# A helix and a tryptophan loop: recognizing a glutaredoxin domain-containing protein

The site on this glutaredoxin domain-containing protein from Streptosporangiaceae posed a problem of mixed chemistry. A binder had to cover a largely nonpolar helix while accommodating an exposed tryptophan ringed by polar and charged groups. All structures and binding outcomes described here were computed rather than measured.

Target sequence: MSAISSVLSTTAISFLAAYTLWLVLTNLPRRGYASSFKDADHGGVVLYWRPGCRFCMRLRLRLRFTRLSYHEINIWKDQEAARFVRSVADGNETVPTVTVAGRAMVNPSLQQLIDAVKVSAPQLLPAEDGRKKPSQP

Starting sequence of the 90-residue binder: SEEEIKAKLLAKLAYLIYVKAKLYYNYDYLRRELRREKRRALRRARSEEERERIHRRYNEAEWKLEDAHNRAIIATNIKMIIVLLKLQQL

The two are predicted to dock like this:
């Protein structure tokens, strides 16, 4: 009884704490990644998102583990960004929306995003072996 | 007694579950109402400038609603964690 009850209680607390932490993290801007539409580097990766978007939060979390350099724009706080998203998502503010070197993808998977970066902005990928491109000389 | 303490903690947990359910109900109602109002306002808009003002106004309102809801859920979850920790110690 006591051992089983302790495991169940610990599991419940852990799950609730993890979910609560996830809520906190998804409501805080990532200081080094938050941007405005005007200031973002549109030649790189720009993620358009909004609070309460489950797919946005999943993608943002997964991007955290890639170490990819990118900008995040909360479209509810940036009217120019919201306007841009409407222009690429058939008049809707559909998020997540990602641009890679100016090319928009609506609701992309992480793999689709990484593949686009490999093609259009490979300099943003982490240096795994210290050499991003082979020397030709 | 330990039974009395456990009963009080379980009652508080049940109350917090009820509070959380009511928070989600109120949030869903208000969010739906804002979106309905936005659609009506957009249908009546006569210029692109007016449409931009409507988008800004309702996006800001929905952001404030989301922020308030999330803060309330976080606070409630923290209270639930404290009650669960006390129950674990019994």
């Amino acid at each position: 009884m006591s051992a089983i009850s302790s495991v169940l209680s610990t599991t419940a607390i852990s799950f609730l704490a993890a979910y609560t932490l996830w809520l906190v993290l998804t409501n805080l801007p990532r200081r080094g990644y938050a941007s405005s539409f005007k200031d973002a580097d549109h030649g790189g990766v720009v993620l358009y998102w909004r609070p309460g978007c489950r797919f946005c939060m999943r993608l943002r979390l997964r991007l955290r583990f890639t170490r990819l350099s990118y900008h995040e724009i909360n479209i509810w706080k940036d009217q120019e960004a919201a306007r841009f998203v409407r222009s690429v998502a058939d008049g809707n503010e559909t998020v997540p929306t990602v641009t890679v070197a100016g090319r928009a993808m609506v609701n992309p998977s992480l793999q689709q995003l990484i593949d686009a970066v490999k093609v259009s902005a490979p300099q943003l990928l982490p240096a795994e072996d210290g050499r991003k491109k082979p020397s030709q000389p | 007694s330990e039974e009395e303490i456990k009963a009080k903690l379980l009652a508080k947990l049940a109350y917090l579950i009820y509070v959380k359910a009511k928070l989600y109900y109120n949030y869903d109602y208000l969010r739906r109402e804002l979106r309905r109002e936005k659609r009506r306002a957009l249908r009546r808009a006569r210029s692109e400038e007016e449409r931009e003002r409507i988008h800004r106004r309702y996006n800001e309102a929905e952001w404030k609603l989301e922020d308030a809801h999330n803060r309330a859920i976080i606070a409630t979850n923290i209270k639930m964690i404290i009650v669960l920790l006390k129950l674990q110690q019994l």

The binder's second helix ran from target R83 and R86, past the W76 loop, and along the target's helix from N27 to S9. Each design introduced binder mutations into the incumbent, the best design up to that point.

## The W76 loop and its flanks

The first design was N59K/N77F. Binder N59 had rested on target W76 and hydrogen-bonded to E93, while binder N77 had touched target L16 and hydrogen-bonded to T20. With these mutations, the binder was predicted to bind far less avidly. K59 formed a salt bridge with E93 and F77 spread onto target Y19 and L23, but the T20 hydrogen bond vanished, as did binder E52's salt bridge to target R83. The added contacts apparently did not repay those losses.

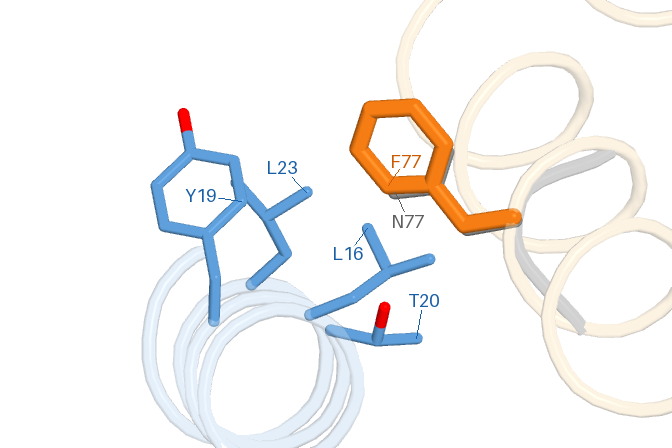
N77F beside target L16, Y19, T20 and L23, with the old binder laid onto the new pose (old side chain gray, new orange, target residues blue). Throughout, dashed lines are the polar contacts of just the one model drawn; the description keeps to bonds found in a majority of the models.

W63Q replaced a tryptophan that lay against target W76 and K77. This form performed better in the calculations and became the incumbent. Glutamine kept both contacts, reached target P51 and hydrogen-bonded to target N74. A slimmer, polar side chain probably suited this partly polar niche better than an indole.

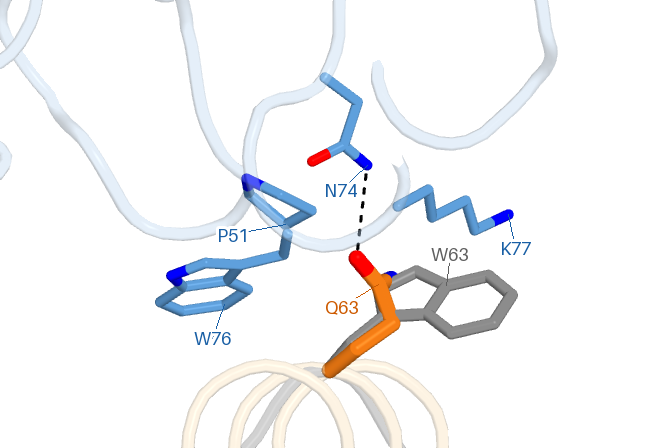
W63Q with target P51, N74, W76 and K77.

E62Y/Q63V/Q88L altered that glutamine, along with E62, which touched target W76, and Q88, which hydrogen-bonded to target T10. Grafting these mutations onto the incumbent greatly loosened its predicted grip. Y62 stayed on W76 and L88 met target S6, S9 and I13, but the hydrogen bonds to N74 and T10 were gone. Exchanging polar partners for nonpolar bulk was a plausible cause.

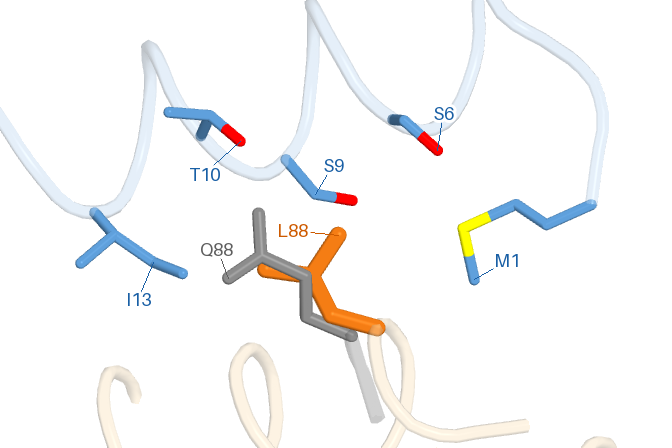
Q88L with target M1, S6, S9, T10 and I13.

E52G/N59R/E62R changed the binder's two neighbors of W76 at 59 and 62, and removed E52, which had paired with target R83 and R86 and hydrogen-bonded to Q79. Computed binding deteriorated sharply, and no reliable arrangement of the complex emerged. Deleting two acids while adding arginines near a basic patch was probably unfavorable, and glycine may also have weakened the helix.

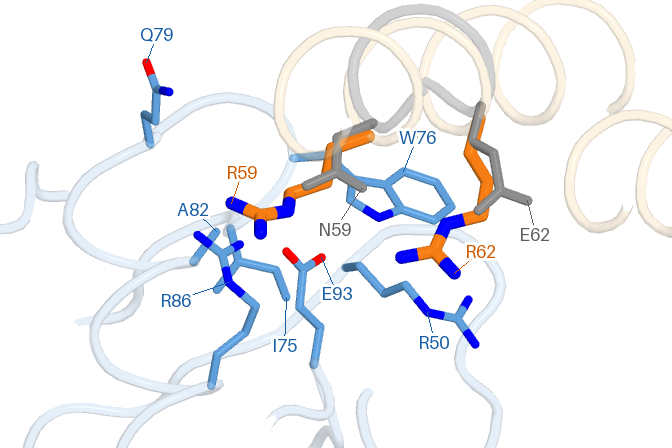
N59R and E62R laid onto the earlier design's pose, near target W76, Q79, R86 and E93.

## The charged periphery

R35Q neutralized an arginine on the binder's first helix that sat near the like charge of target R50. The calculations indicated that it was neutral toward complex formation, and it was not kept. Q35 made no persistent contact, so any repulsion relieved was presumably weak.

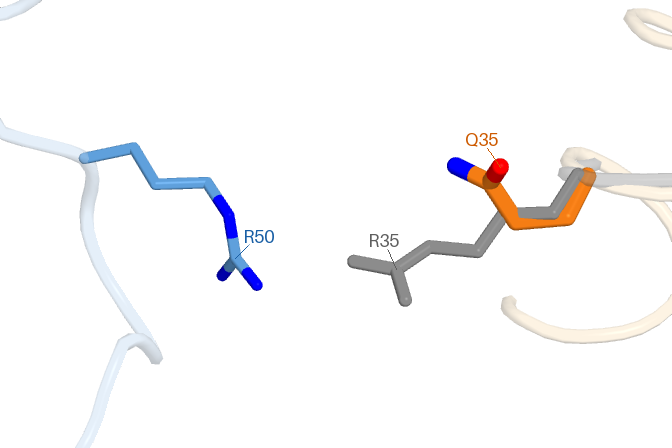
R35Q near target R50.

In E48R/E60R/Q63H, binder E48 had been clear of the target, E60 had grazed W76, and Q63 had supplied the hydrogen bond to N74. The variant was predicted to be about as able to bind, and the incumbent stood. Neither arginine engaged the target. H63 lay on W76 and K77 without bonding to N74, which suggested that the bond was dispensable with another polar residue in place.

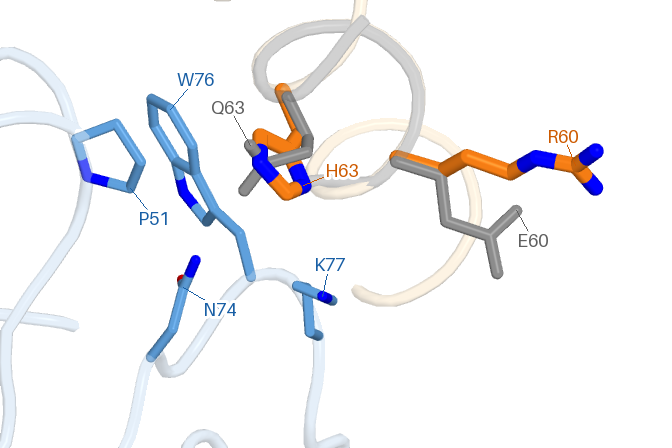
Q63H and E60R with target P51, N74, W76 and K77.

R35L/E52K/Q63M revisited the binder's neighbor of target R50, its partner for R83 and R86, and its partner for N74. The modelled binder bound far less avidly and found no dependable pose. Lysine facing two arginines was a likely culprit, although the nonpolar M63 could have contributed.

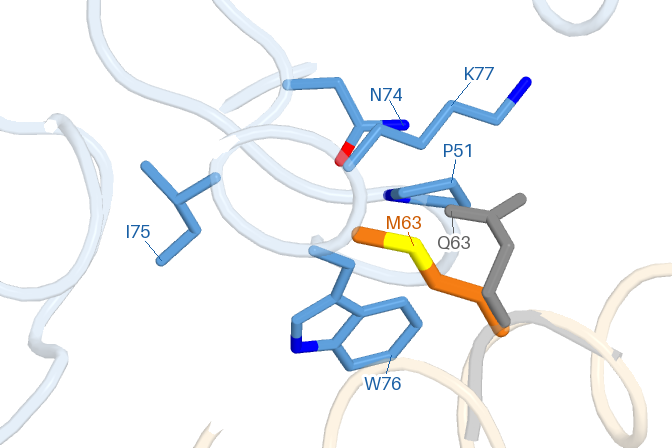
Q63M laid onto the earlier design's pose, beside target P51, N74, W76 and K77.

## Along the target's helix

E60D/E62D/N70A shortened two acids beside target W76 and removed an amide that hydrogen-bonded to target N27. This form performed on a par with the incumbent in the predictions and was set aside. The aspartates kept the glutamates' contacts, while A70 only brushed N27. That hydrogen bond seemed to contribute little.

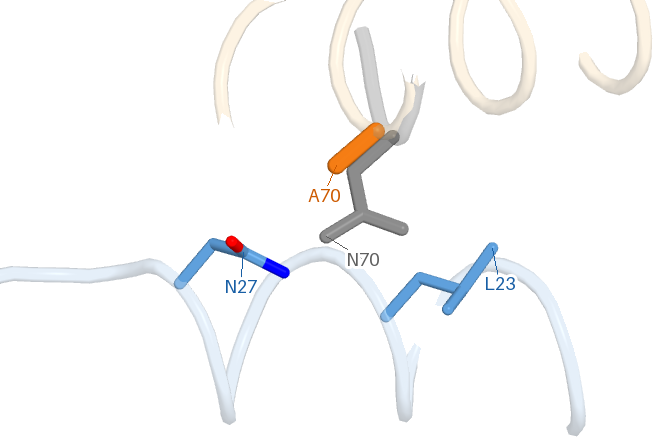
N70A with target L23 and N27.

E62M/I81A/L84R changed the binder's contacts with target W76 (E62), with L16 and A17 (I81), and with I13 (L84). The mutations loosened the predicted grip. M62 remained on W76, but A81 and R84 lost hold of the target, the pose shifted, and contacts with target L23 and N27 fell away. Stripping nonpolar cover from the helix was the likeliest explanation.

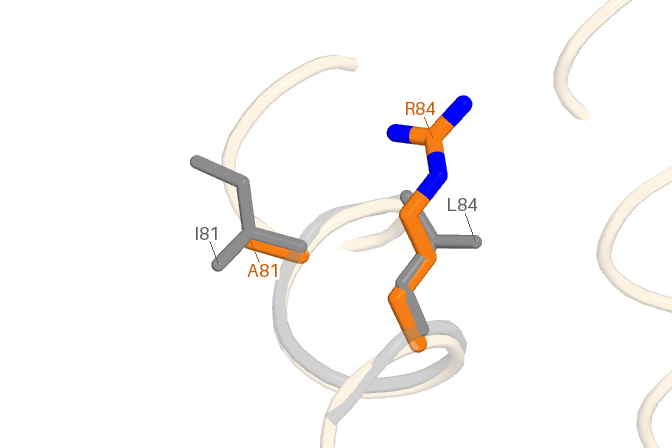
I81A and L84R, with the old binder laid onto the new pose and no target residue near enough to draw.

N70S/N77H/L85F replaced the hydrogen-bonding partners of target N27 and T20, plus a leucine on target I13. Computed binding held steady, leaving the incumbent in place. S70 and H77 preserved both hydrogen bonds, and H77 also reached target Y19, while F85 scarcely met I13. Unlike phenylalanine, histidine offered a ring that could still satisfy T20, which may explain its acceptance.

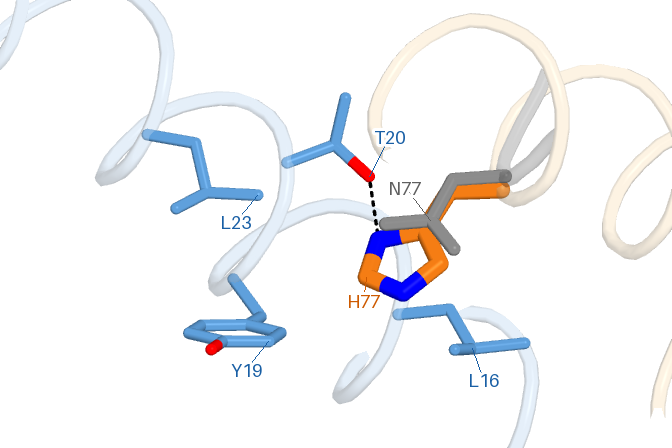
N77H with target L16, Y19, T20 and L23.

## The faces of W76

N59Q/E62F/L84F lengthened the partner of target E93 and placed aromatic rings where binder residues had touched W76 and I13. The calculations indicated that this disfavored complex formation. Yet Q59 hydrogen-bonded to both Q79 and E93, F62 stayed on W76, and F84 added target L16. The contacts did not explain the decline.

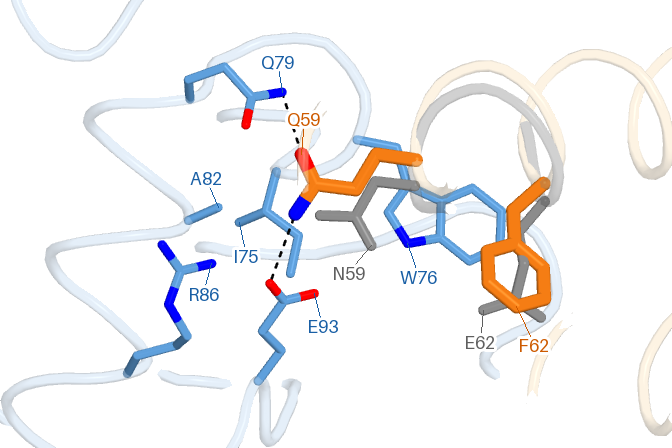
N59Q and E62F near target W76, Q79, R86 and E93.

In R56K/E62M/E66Q, binder R56 had lain on target Q79 and E62 on W76, while E66 had touched P51 and hydrogen-bonded to the G52 backbone. The variant was predicted to be better able to bind and became the incumbent. K56 and M62 kept their partners, and Q66 gave up the hydrogen bond but lay against both P51 and W76. Uncharged, flexible side chains may have covered the indole at a lower cost in displaced water, though no mutation was isolated.

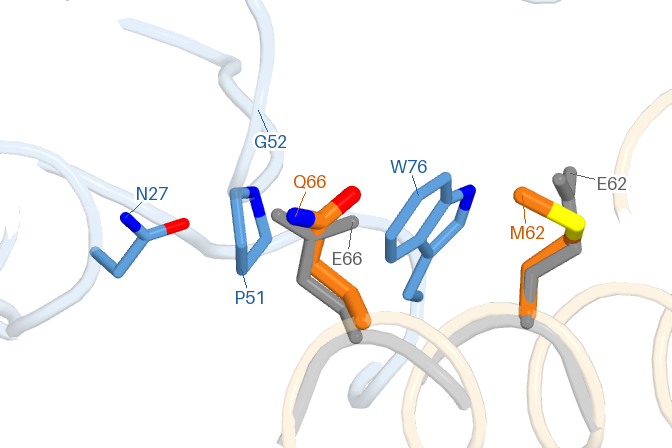
E66Q and E62M with target N27, P51, G52 and W76.

Q63I, made alone, removed the amide that bonded to target N74 and lay against W76 and K77. With it, the binder was expected to bind far less avidly. I63 still touched W76 and K77, but the hydrogen bond disappeared and binder Q66 slipped off W76. Since histidine had been tolerated without that bond, the trouble probably included isoleucine's nonpolar, β-branched shape, which it shared with the earlier valine.

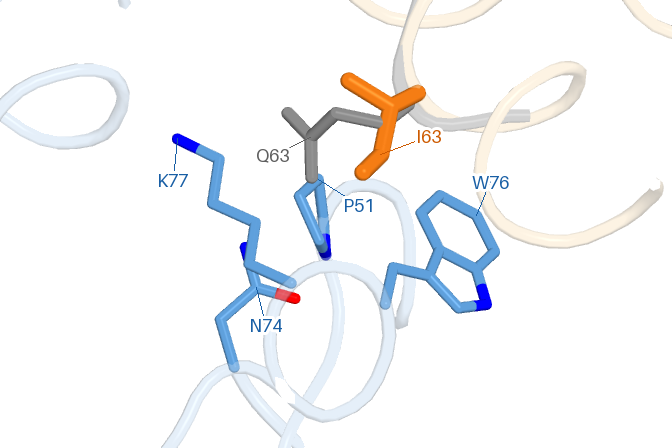
Q63I with target P51, N74, W76 and K77.

H55V/K56T/N59H changed the residues touching target R86 (H55), Q79 (K56), and W76 and E93 (N59). This form was modelled as level with the incumbent and was not retained. V55 made only glancing contacts, but T56 and H59 hydrogen-bonded to Q79, and H59 kept its bond to E93. Gains and losses may have balanced.

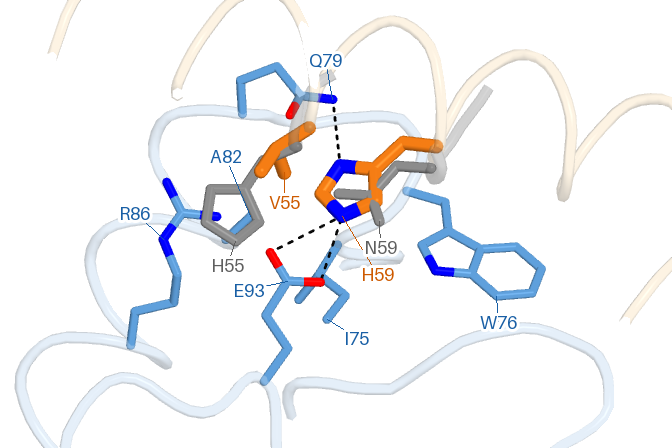
N59H and H55V near target W76, Q79, R86 and E93.

## Between N27 and P51

K38R/N70Y exchanged a lysine with no lasting target contact and the asparagine bonded to target N27. The predicted grip was essentially unchanged, and so was the incumbent. R38 stayed clear of the target, while Y70 lay against L23 and N27, apparently an even trade of hydrogen bonding for packing.

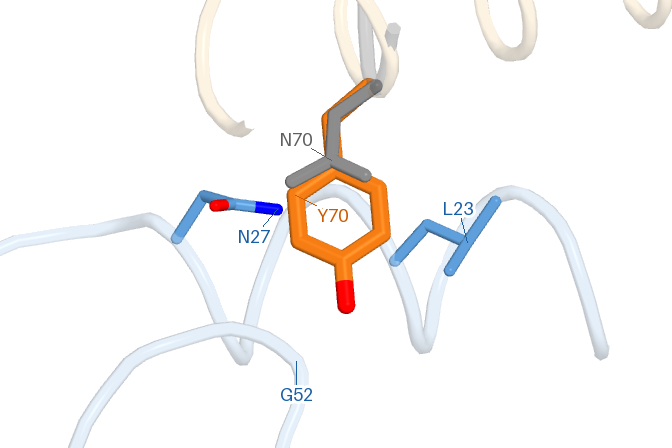
N70Y with target L23, N27 and G52.

D67M/N70F replaced the same partner of N27, together with an aspartate that had not engaged the target. Computed binding improved, and this design became the incumbent. M67 reached target P51, and F70 settled among target L23, V24, N27 and L28. Burying nonpolar surface where the helix approached the loop probably helped, but the credit could not be divided.

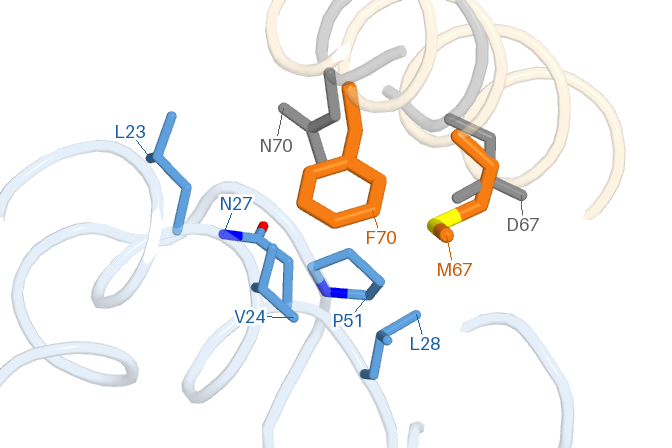
N70F and D67M with target L23, V24, N27, L28 and P51.

## Both ends of the site and their junction

N59I/M80F/I81F altered the partner of target W76 and E93, and two residues on target L16, of which I81 also touched A17. The calculations indicated that this strongly disfavored complex formation. I59 could not bond to E93, F81 traded A17 for I13, and binder E52 and Q63 lost their hydrogen bonds to Q79 and N74. An unsatisfied carboxylate or oversized rings may have disturbed the fit.

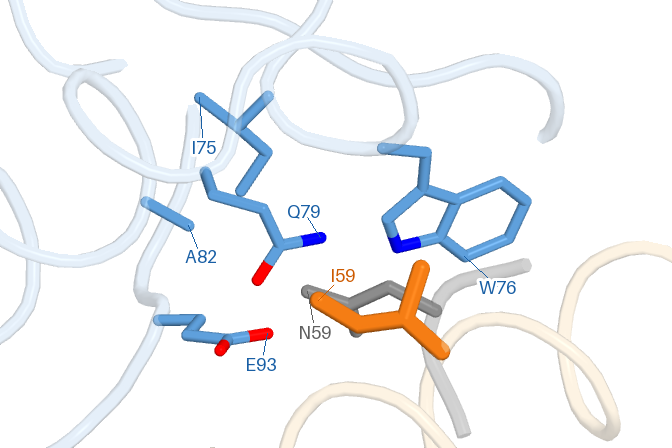
N59I near target W76, Q79 and E93.

E60Q/F70I changed a residue grazing target W76 and the ring nestled against L23, V24, N27 and L28. The variant was predicted to be about as able to bind and was not adopted. Q60 remained marginal, and I70 touched only N27. The ring's wider contacts thus seemed inessential, hinting that M67 had mattered in the earlier gain.

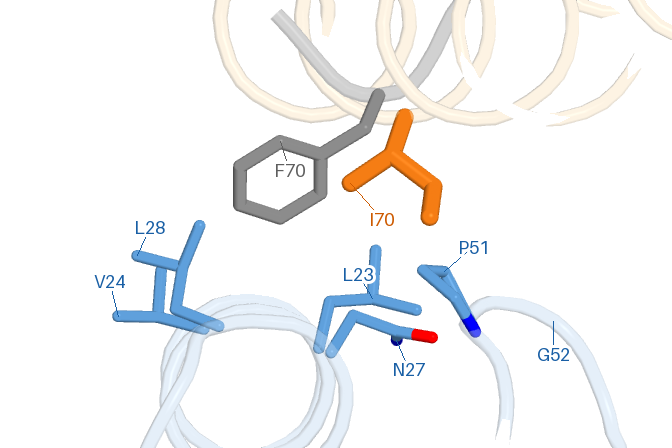
F70I with target L23, V24, N27, L28 and P51.

L84V/Q88H replaced a leucine on target I13 and a glutamine hydrogen-bonded to target S9 and T10. The binder was expected to bind much as before, and the incumbent stayed. V84 still covered I13, while H88 bonded to S9 and touched S6. Both positions apparently tolerated changes that preserved their chemical character.

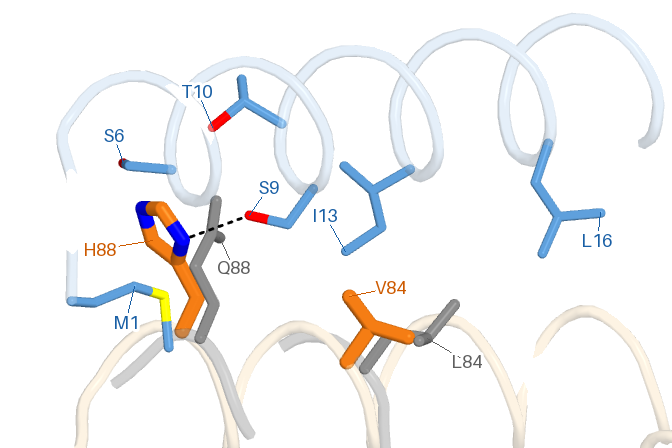
Q88H and L84V with target S6, S9, T10, I13 and L16.

## The assembled interface

The best design combined W63Q, R56K/E62M/E66Q and D67M/N70F. Its interface was modelled with confidence, and its predicted binding far exceeded that of the starting design.

Final sequence: SEEEIKAKLLAKLAYLIYVKAKLYYNYDYLRRELRREKRRALRRARSEEERERIHKRYNEAMQKLQMAHFRAIIATNIKMIIVLLKLQQL

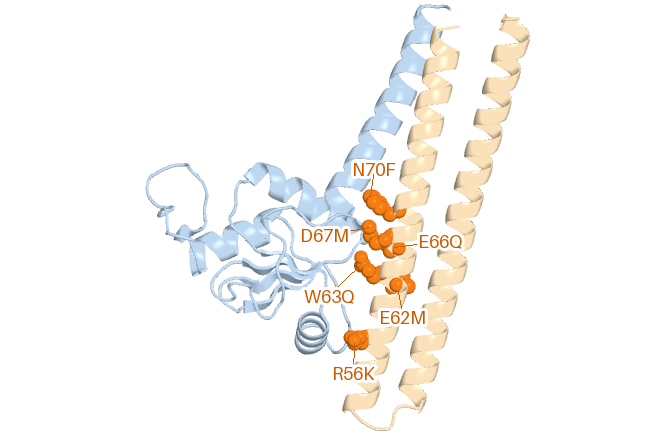
The final complex, with the target pale blue, the binder pale orange and side chains differing from the start as orange spheres.

## What the target asked of a binder

Around the loop, the predictions favored an acid at binder position 52 facing target R83 and R86, and a neutral hydrogen-bonding residue at 59, asparagine or histidine, for E93. Position 63 gave the clearest lesson: glutamine beat tryptophan, histidine was tolerated, and isoleucine was heavily penalized. Flexible, uncharged residues at 62, 66 and 67 were favored over acids as cover for W76 and P51, although these changes came in groups.

Along the target's helix, the predictions favored aliphatic residues at binder positions 74, 80, 81 and 84, with hydrogen-bonding side chains at 77 for T20 and at 88 for S9 or T10. Position 70 was permissive, and changes at 38, 48 and 60 appeared to matter little.

The combinations to avoid, by these predictions, removed the acid at 52, put nonpolar residues at the polar positions 59, 63 or 77, or uncovered target I13 and L16. Added aromatic bulk often made more contacts without improving predicted binding.